Student: What is the target, and where does the binder sit?

Tutor: It is a polymerase nucleotidyl transferase domain-containing protein, possibly just one domain of it. The site spans helices, strands and neighbouring loops. Our labels for binding rest on how the interfaces of predicted structures are rated, so structures and outcomes alike are computed, not measured.

Student: Here is the target sequence: MEDRIGKTLTLLKGRLQELLRDSLVNLVLFGSRARGDYEESSDVDVAVIVRGLSRELKDRIYREVAAIELEHAQPISLLVFSEQEFNRLRERERRIAKDILEEGVAL

And here is the starting 84-residue minibinder: NKEREKRRRELWELERKLYRESLDEIQKELKMSEDDQRIIREALSSAKSFRELFQKLRERGVKDATGLNASFSEIREEARLLMN

Structure prediction before any mutation:
Amino acid sequence: MEDRIGKTLTLLKGRLQELLRDSLVNLVLFGSRARGDYEESSDVDVAVIVRGLSRELKDRIYREVAAIELEHAQPISLLVFSEQEFNRLRERERRIAKDILEEGVAL
Amino acid sequence: NKEREKRRRELWELERKLYRESLDEIQKELKMSEDDQRIIREALSSAKSFRELFQKLRERGVKDATGLNASFSEIREEARLLMN
Repeated sequence: MEDRIGKTLTLLKGRLQELLRDSLVNLVLFGSRARGDYEESSDVDVAVIVRGLSRELKDRIYREVAAIELEHAQPISLLVFSEQEFNRLRERERRIAKDILEEGVAL
Repeated sequence: NKEREKRRRELWELERKLYRESLDEIQKELKMSEDDQRIIREALSSAKSFRELFQKLRERGVKDATGLNASFSEIREEARLLMN
């Protein structure tokens, strides 16, 4: 059970690192699985923070992760932010940015 | 915890609403068959969570499942941002 999610996240990291290279600012697991209070049915919450995020690149990220989800039969709750967008959410003290910063585990 | 469960249900309801509103456009972009469109609508009406929806659709093997899941992932992100 844990091995499948770990293998999924390892594959996701590798594919996103290859796709994004220097543009990948951070790749973070957050939510209950990062906190340790998860259940088997809990979401796998992942945030991708990218420098220079275009609409085209965002679409490519969504498709890459969707392929991984299907290959491993593991849905991923994905958030994709530009670095600028994430900083704005942080400055506004938005709950989602707080959760990522407070709970996040770098992948 | 009843508060977490309530929030999860609220998020699912919002996600489902947004999926329904976007489904015609998604199905046109992915050039889905009428059978696949019906399968998706049936699964969406009966599923009680995204995990359940994902499992139902994966079992049915709709064409361009990757494109469908990518579109759903974008909608799920929108729903999360609206809720928080």

The first step makes F50I and F54S in binder helix 3. F50 rests on target P75, and F54 on target E69, L70, A73, Q74 and P75. What happens?

Tutor: Computed binding goes down sharply. I50 only grazes target P75, and S54 has no lasting contact. The rings probably cover this patch in a way smaller side chains cannot. The start remains the parent sequence.

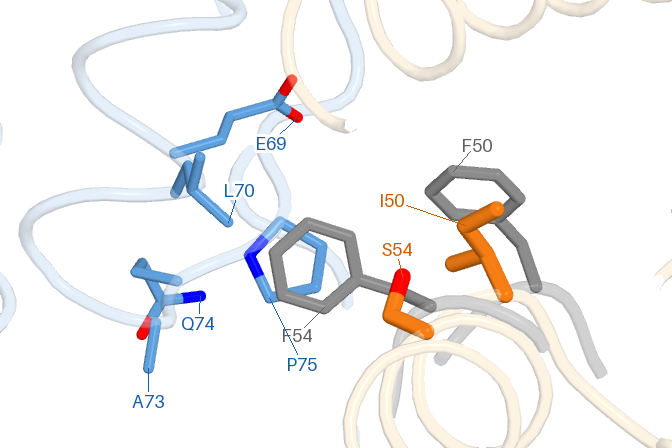
F54S and F50I near target E69, L70, A73, Q74 and P75, with old side chains gray, new ones orange and target residues blue. Only one of the repeated predictions is pictured each time, with dashes for its possible hydrogen bonds; the text counts only contacts that most of the models share.

Student: Next come F50Y and, in helix 4, E77Q. F50 touches target P75. E77 forms a salt bridge with target K58, hydrogen bonds to Y62 and the V80 backbone, and touches L79.

Tutor: Predicted affinity rises, and both changes enter the parent sequence. Y50 still covers target P75. Q77 gives up the salt bridge, keeps the hydrogen bonds and adds packing against target V80. A neutral amide may be easier to bury there, though either change could be responsible.

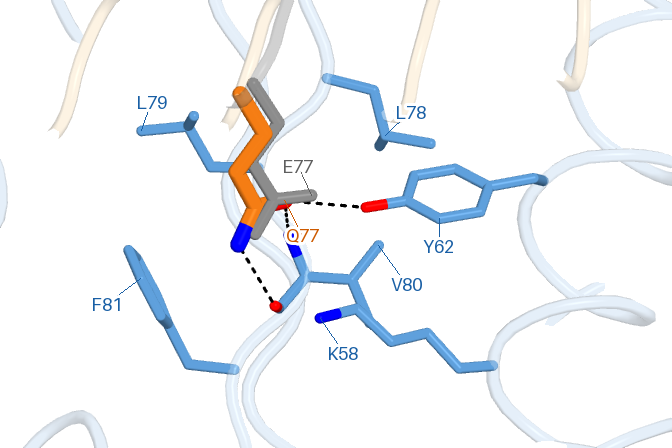
E77Q beside target K58, Y62, L79 and V80.

Student: What about R58M, A65V and N84H? R58 lies against target L70 and A73, and A65 against L70. N84 touches target R95 and makes a backbone hydrogen bond to R94.

Tutor: The set is predicted to be very damaging and is dropped. V65 and H84 keep the old contacts, while M58 loses target A73. Arginine's reach may matter, but the contacts hardly explain so large a fall.

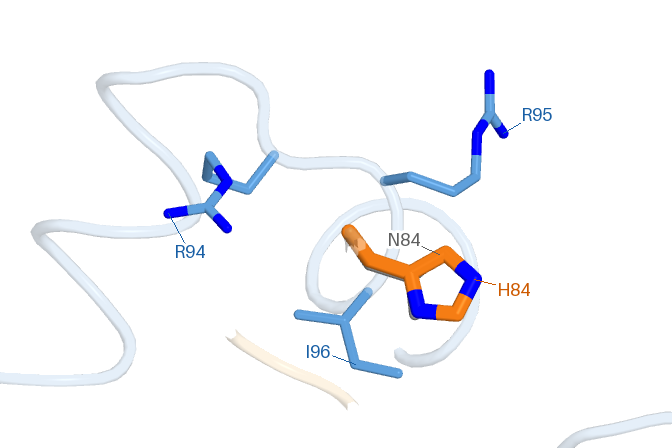
N84H beside target R94, R95 and I96.

Student: Now T66V, N69L and S71K, in helix 4. T66 touches target A66 and A67, N69 skims A66, E69 and L70, and S71 has no stable partner.

Tutor: Computed binding goes up, and all three are carried forward. V66 meets target R63 and A67, L69 settles against L70, and K71 stays free. More nonpolar surface against this target helix is a plausible reason, though no change is isolated.

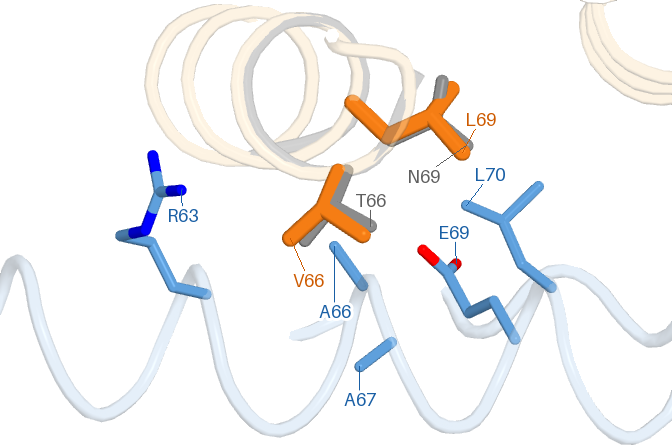
T66V and N69L near target R63, A66, A67 and L70.

Student: How do V66L, A70L and R76W fare? V66 touches target R63 and A67, and A70 faces Y62 and R63. R76 pairs with target D43 and touches S77.

Tutor: Predicted affinity falls steeply, so the parent sequence stands. Binder L66 shifts to target A66 and L70, and binder L70 keeps alanine's partners. W76 lies along target S77, L78 and L79, bonding to the L78 backbone, but cannot pair with D43. Helix 3 loses contacts too, suggesting that the extra bulk shifts the binder.

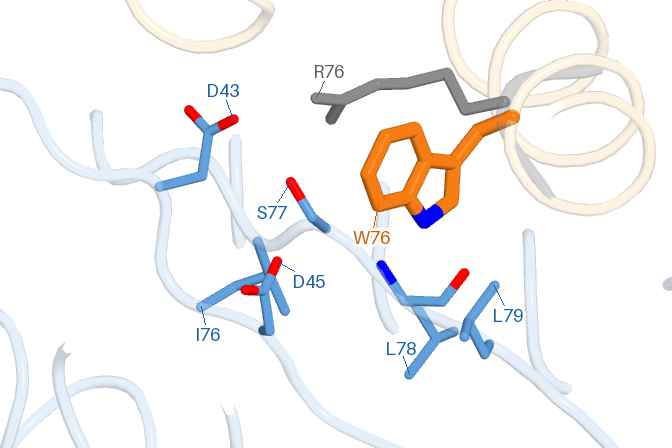
R76W near target D43, S77, L78 and L79.

Student: Take R7K and E74D. R7, in helix 1, is near the like-charged target R95. E74 pairs with target R55, touches Y62 and sits near D59.

Tutor: They are predicted to be tolerated, with no gain to carry forward. K7 has no persistent contact. D74 keeps the same partners and adds a hydrogen bond to target Y62, so the shorter acid seems sufficient.

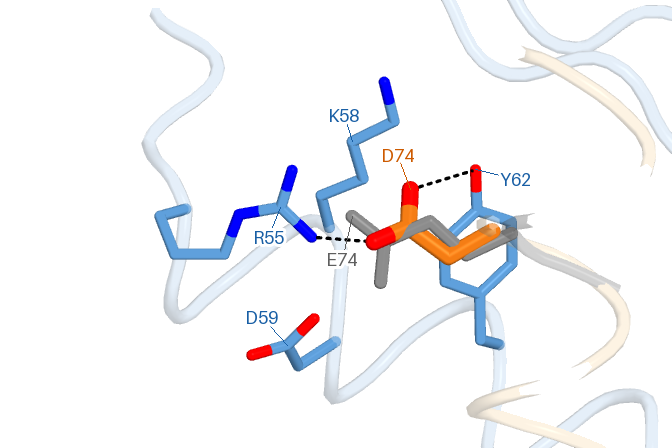
E74D among target R55, D59 and Y62.

Student: And R4Y with A70W? R4 pairs with target D37 near R35, while A70 faces target Y62 and R63.

Tutor: Computed binding goes down, and neither is kept. Y4 rests on target R35 without the salt bridge. W70 reaches target D59 as well, but binder R51, R58 and D64 lose polar contacts. Both enlargements at position 70 accompany losses, hinting at limited room.

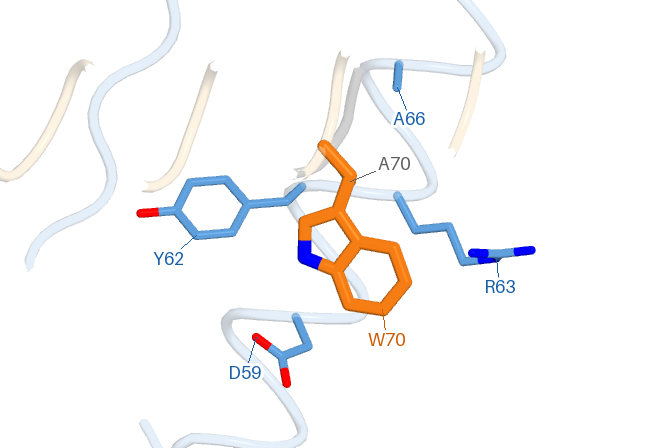
A70W against target D59, Y62 and R63.

Student: Then G67A and R80K. G67 brushes target R63. R80 pairs with target D45, hydrogen bonds to S77, and lies on F30 and L79.

Tutor: Predicted affinity holds about level, and the parent sequence stays. Binder A67 also just brushes target R63. K80 loses target F30 but pairs with both D43 and D45, so either positive side chain appears to suit these acids.

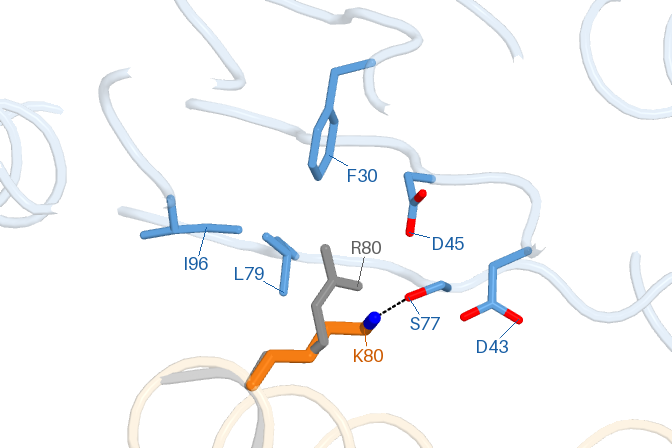
R80K near target F30, D43, D45, S77 and L79.

Student: What of R51K and V66T? R51 bonds to the backbone of target S42, near R33. V66 touches target R63 and A67.

Tutor: Computed binding hardly moves, so neither is adopted. K51 only skims target E40 and P75. T66, shaped much like valine, touches target R63, A66 and A67. This hints that the earlier gain owed little to valine itself.

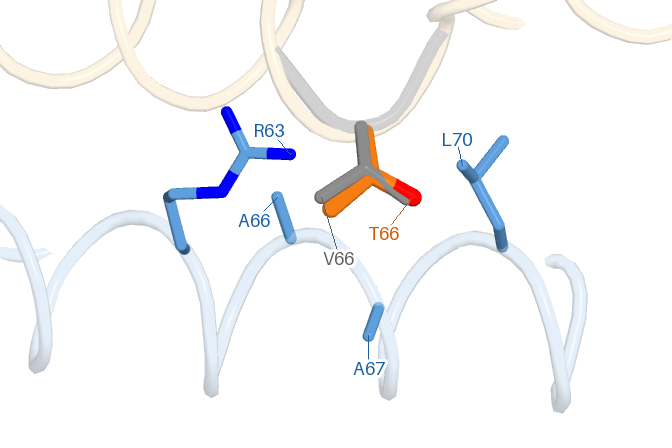
V66T beside target R63, A66 and A67.

Student: Consider D64Y, A65F and V66K. Loop residue D64 pairs with target R63, A65 touches L70, and V66 touches R63 and A67.

Tutor: These are predicted to be damaging and are discarded. Y64 finds no partner, F65 stays on target L70, and K66 meets A66, A67 and L70. Binder F54 loses target L70, so the larger residues may crowd that patch.

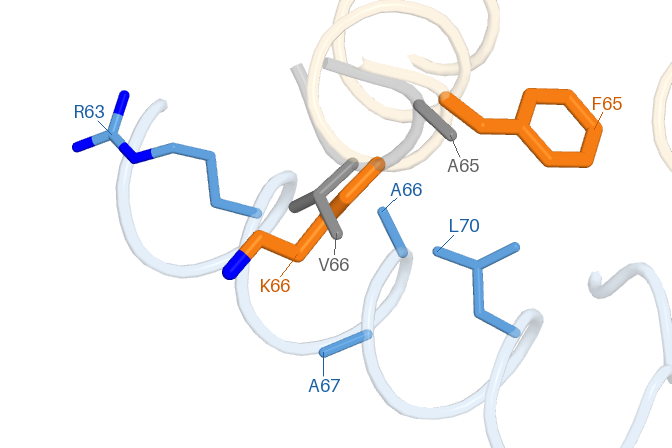
V66K and A65F near target R63, A66, A67 and L70.

Student: How about Y50F with R76F? Y50 covers target P75, and R76 pairs with D43 and touches S77.

Tutor: Predicted affinity falls, leaving the parent sequence in place. F50 still covers target P75, but F76 makes no sustained contact. A ring may be a poor match for target D43 and S77, though losing the tyrosine hydroxyl could also count.

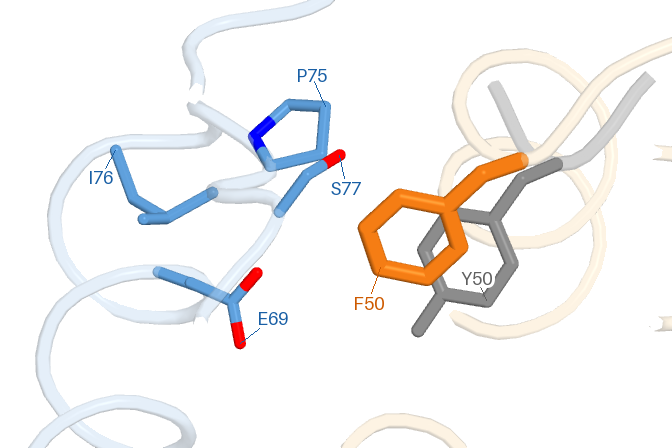
Y50F near target E69 and P75.

Student: Next are D35K, K56E and A65L. Of the old residues, only A65 holds a contact, with target L70.

Tutor: The trio is predicted to be tolerated but is not kept. K35 and E56 stay clear of the target, and L65 touches target L70. Binder D64 and E74 lose their salt bridges, which therefore seem dispensable.

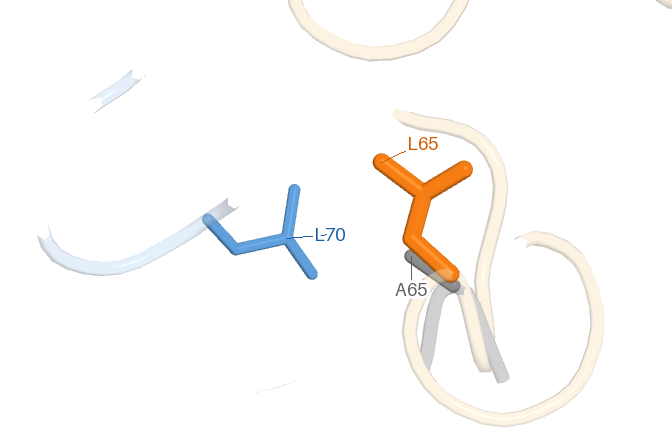
A65L beside target L70.

Student: What follows from R4Y, A65K and E74N? R4 pairs with target D37, A65 touches L70, and E74 pairs with R55 and touches Y62.

Tutor: Computed binding is essentially unchanged, and the parent sequence stands. Y4 has no regular contact, K65 touches target L70, and N74 keeps only Y62. Since R4Y passes here, A70W becomes the likelier cause of that pair's earlier loss.

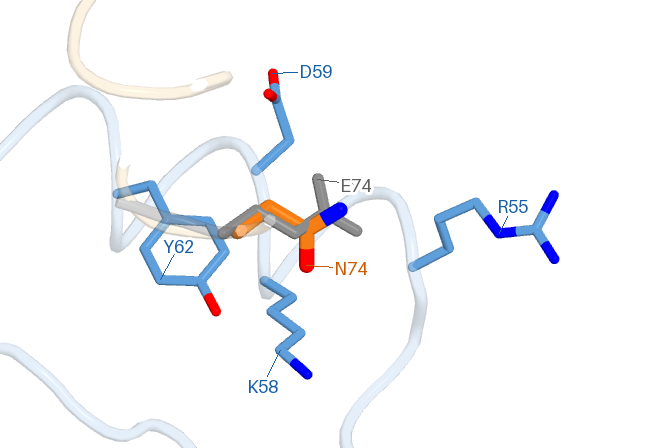
E74N near target R55, D59 and Y62.

Student: Now R7N, F54V and L81F. R7 is near target R95, and F54 spans E69, L70 and A73 to P75. L81 touches target F81 and makes a backbone hydrogen bond to R94.

Tutor: Computed binding goes down, so the set is dropped. N7 has no partner, binder F81 touches target F81 and L89, and V54 retains only target L70. As with serine, a smaller residue at 54 leaves much of the patch uncovered, which probably contributes.

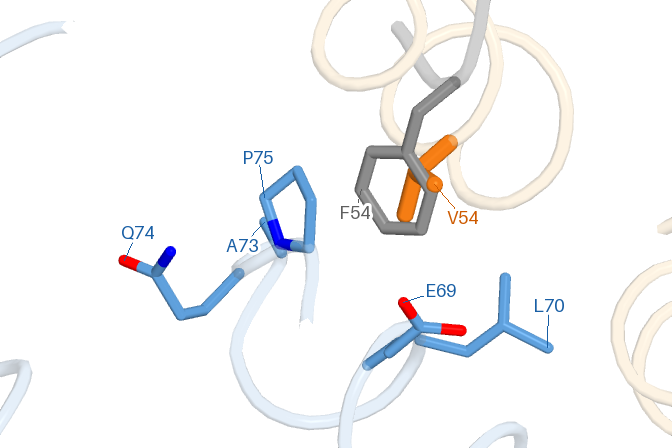
F54V near target E69, L70, A73, Q74 and P75.

Student: And E74N, L81E and N84D? E74 contacts target R55 and Y62, L81 contacts F81 and R94, and N84 contacts R94 and R95.

Tutor: Predicted affinity stays about the same, and nothing is carried forward. N74 hydrogen bonds to target Y62, while E81 scarcely reaches F81 and I96. D84 gains a salt bridge with target R94 and bonds to the R95 and I96 backbones, perhaps offsetting the lost packing.

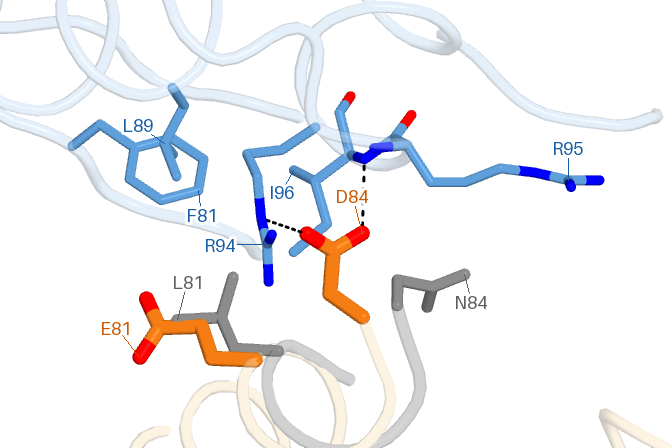
N84D and L81E near target F81, R94, R95 and I96.

Student: What about R7K, R51H and R76Q? R7 is near target R95, R51 bonds to the S42 backbone, and R76 contacts D43 and S77.

Tutor: They are predicted to be tolerated, without displacing the parent sequence. K7 is free, H51 rests on target S41 and P75, and Q76 hydrogen bonds to S77. Position 76 may need polarity more than charge.

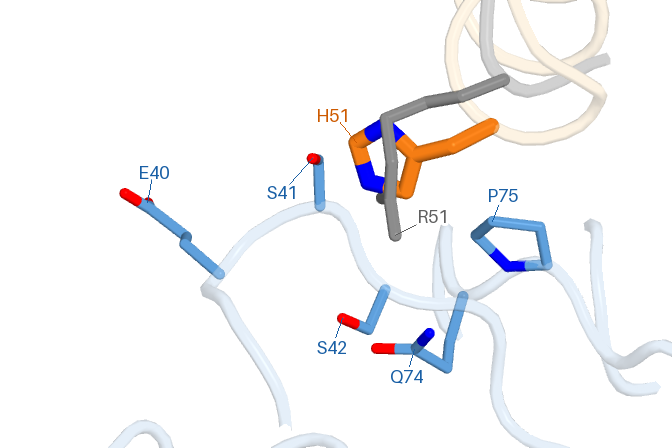
R51H near target S41, S42 and P75.

Student: Then R20L and N84S. R20 has no regular target contact, and N84 contacts target R94 and R95.

Tutor: Computed binding neither rises nor falls appreciably, so these are left out. L20 stays off the target, and S84 just grazes target R94. The tail's contacts seem to add little.

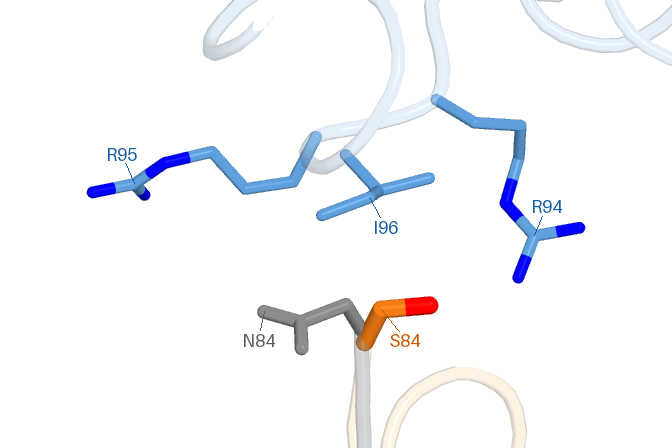
N84S near target R94, R95 and I96.

Student: Which design comes out best overall?

Tutor: The one carrying F50Y, E77Q, T66V, N69L and S71K. Its predicted affinity is above the start's, and its interface is modelled with confidence.

Its sequence is: NKEREKRRRELWELERKLYRESLDEIQKELKMSEDDQRIIREALSSAKSYRELFQKLRERGVKDAVGLLAKFSEIRQEARLLMN

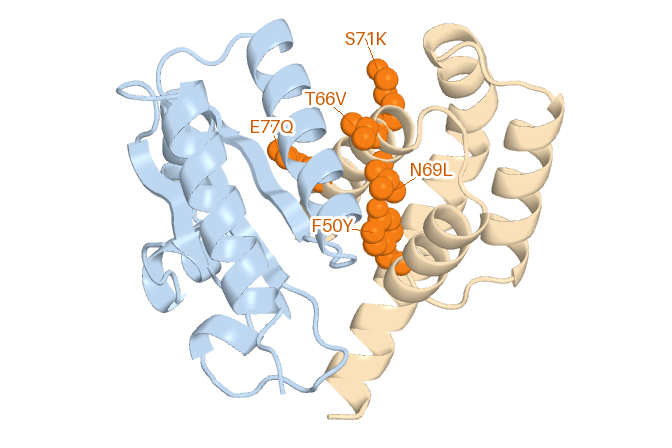
The whole final complex, with the target pale blue, the binder pale orange and side chains that differ from the start as orange spheres.

Student: So what does this target want from a binder?

Tutor: Since the changes come in groups, each preference is an inference. The predictions favor aromatic rings at binder positions 50 and 54, over target P75 and the patch around L70, with R58 retained alongside. Against the target helix, they favor compact valine or threonine at 66, leucine at 69 and alanine at 70.

Along the target strands, they favor glutamine at binder 77 for target Y62 and V80, a polar residue at 76 for S77, and a positive one at 80 for D45. Binder positions 4, 7, 51, 74 and 84 look more forgiving.

Avoid shrinking binder 54, enlarging 66 or 70, or placing an aromatic ring at 76. Each accompanies lower computed binding, even where the new side chain touches more of the target.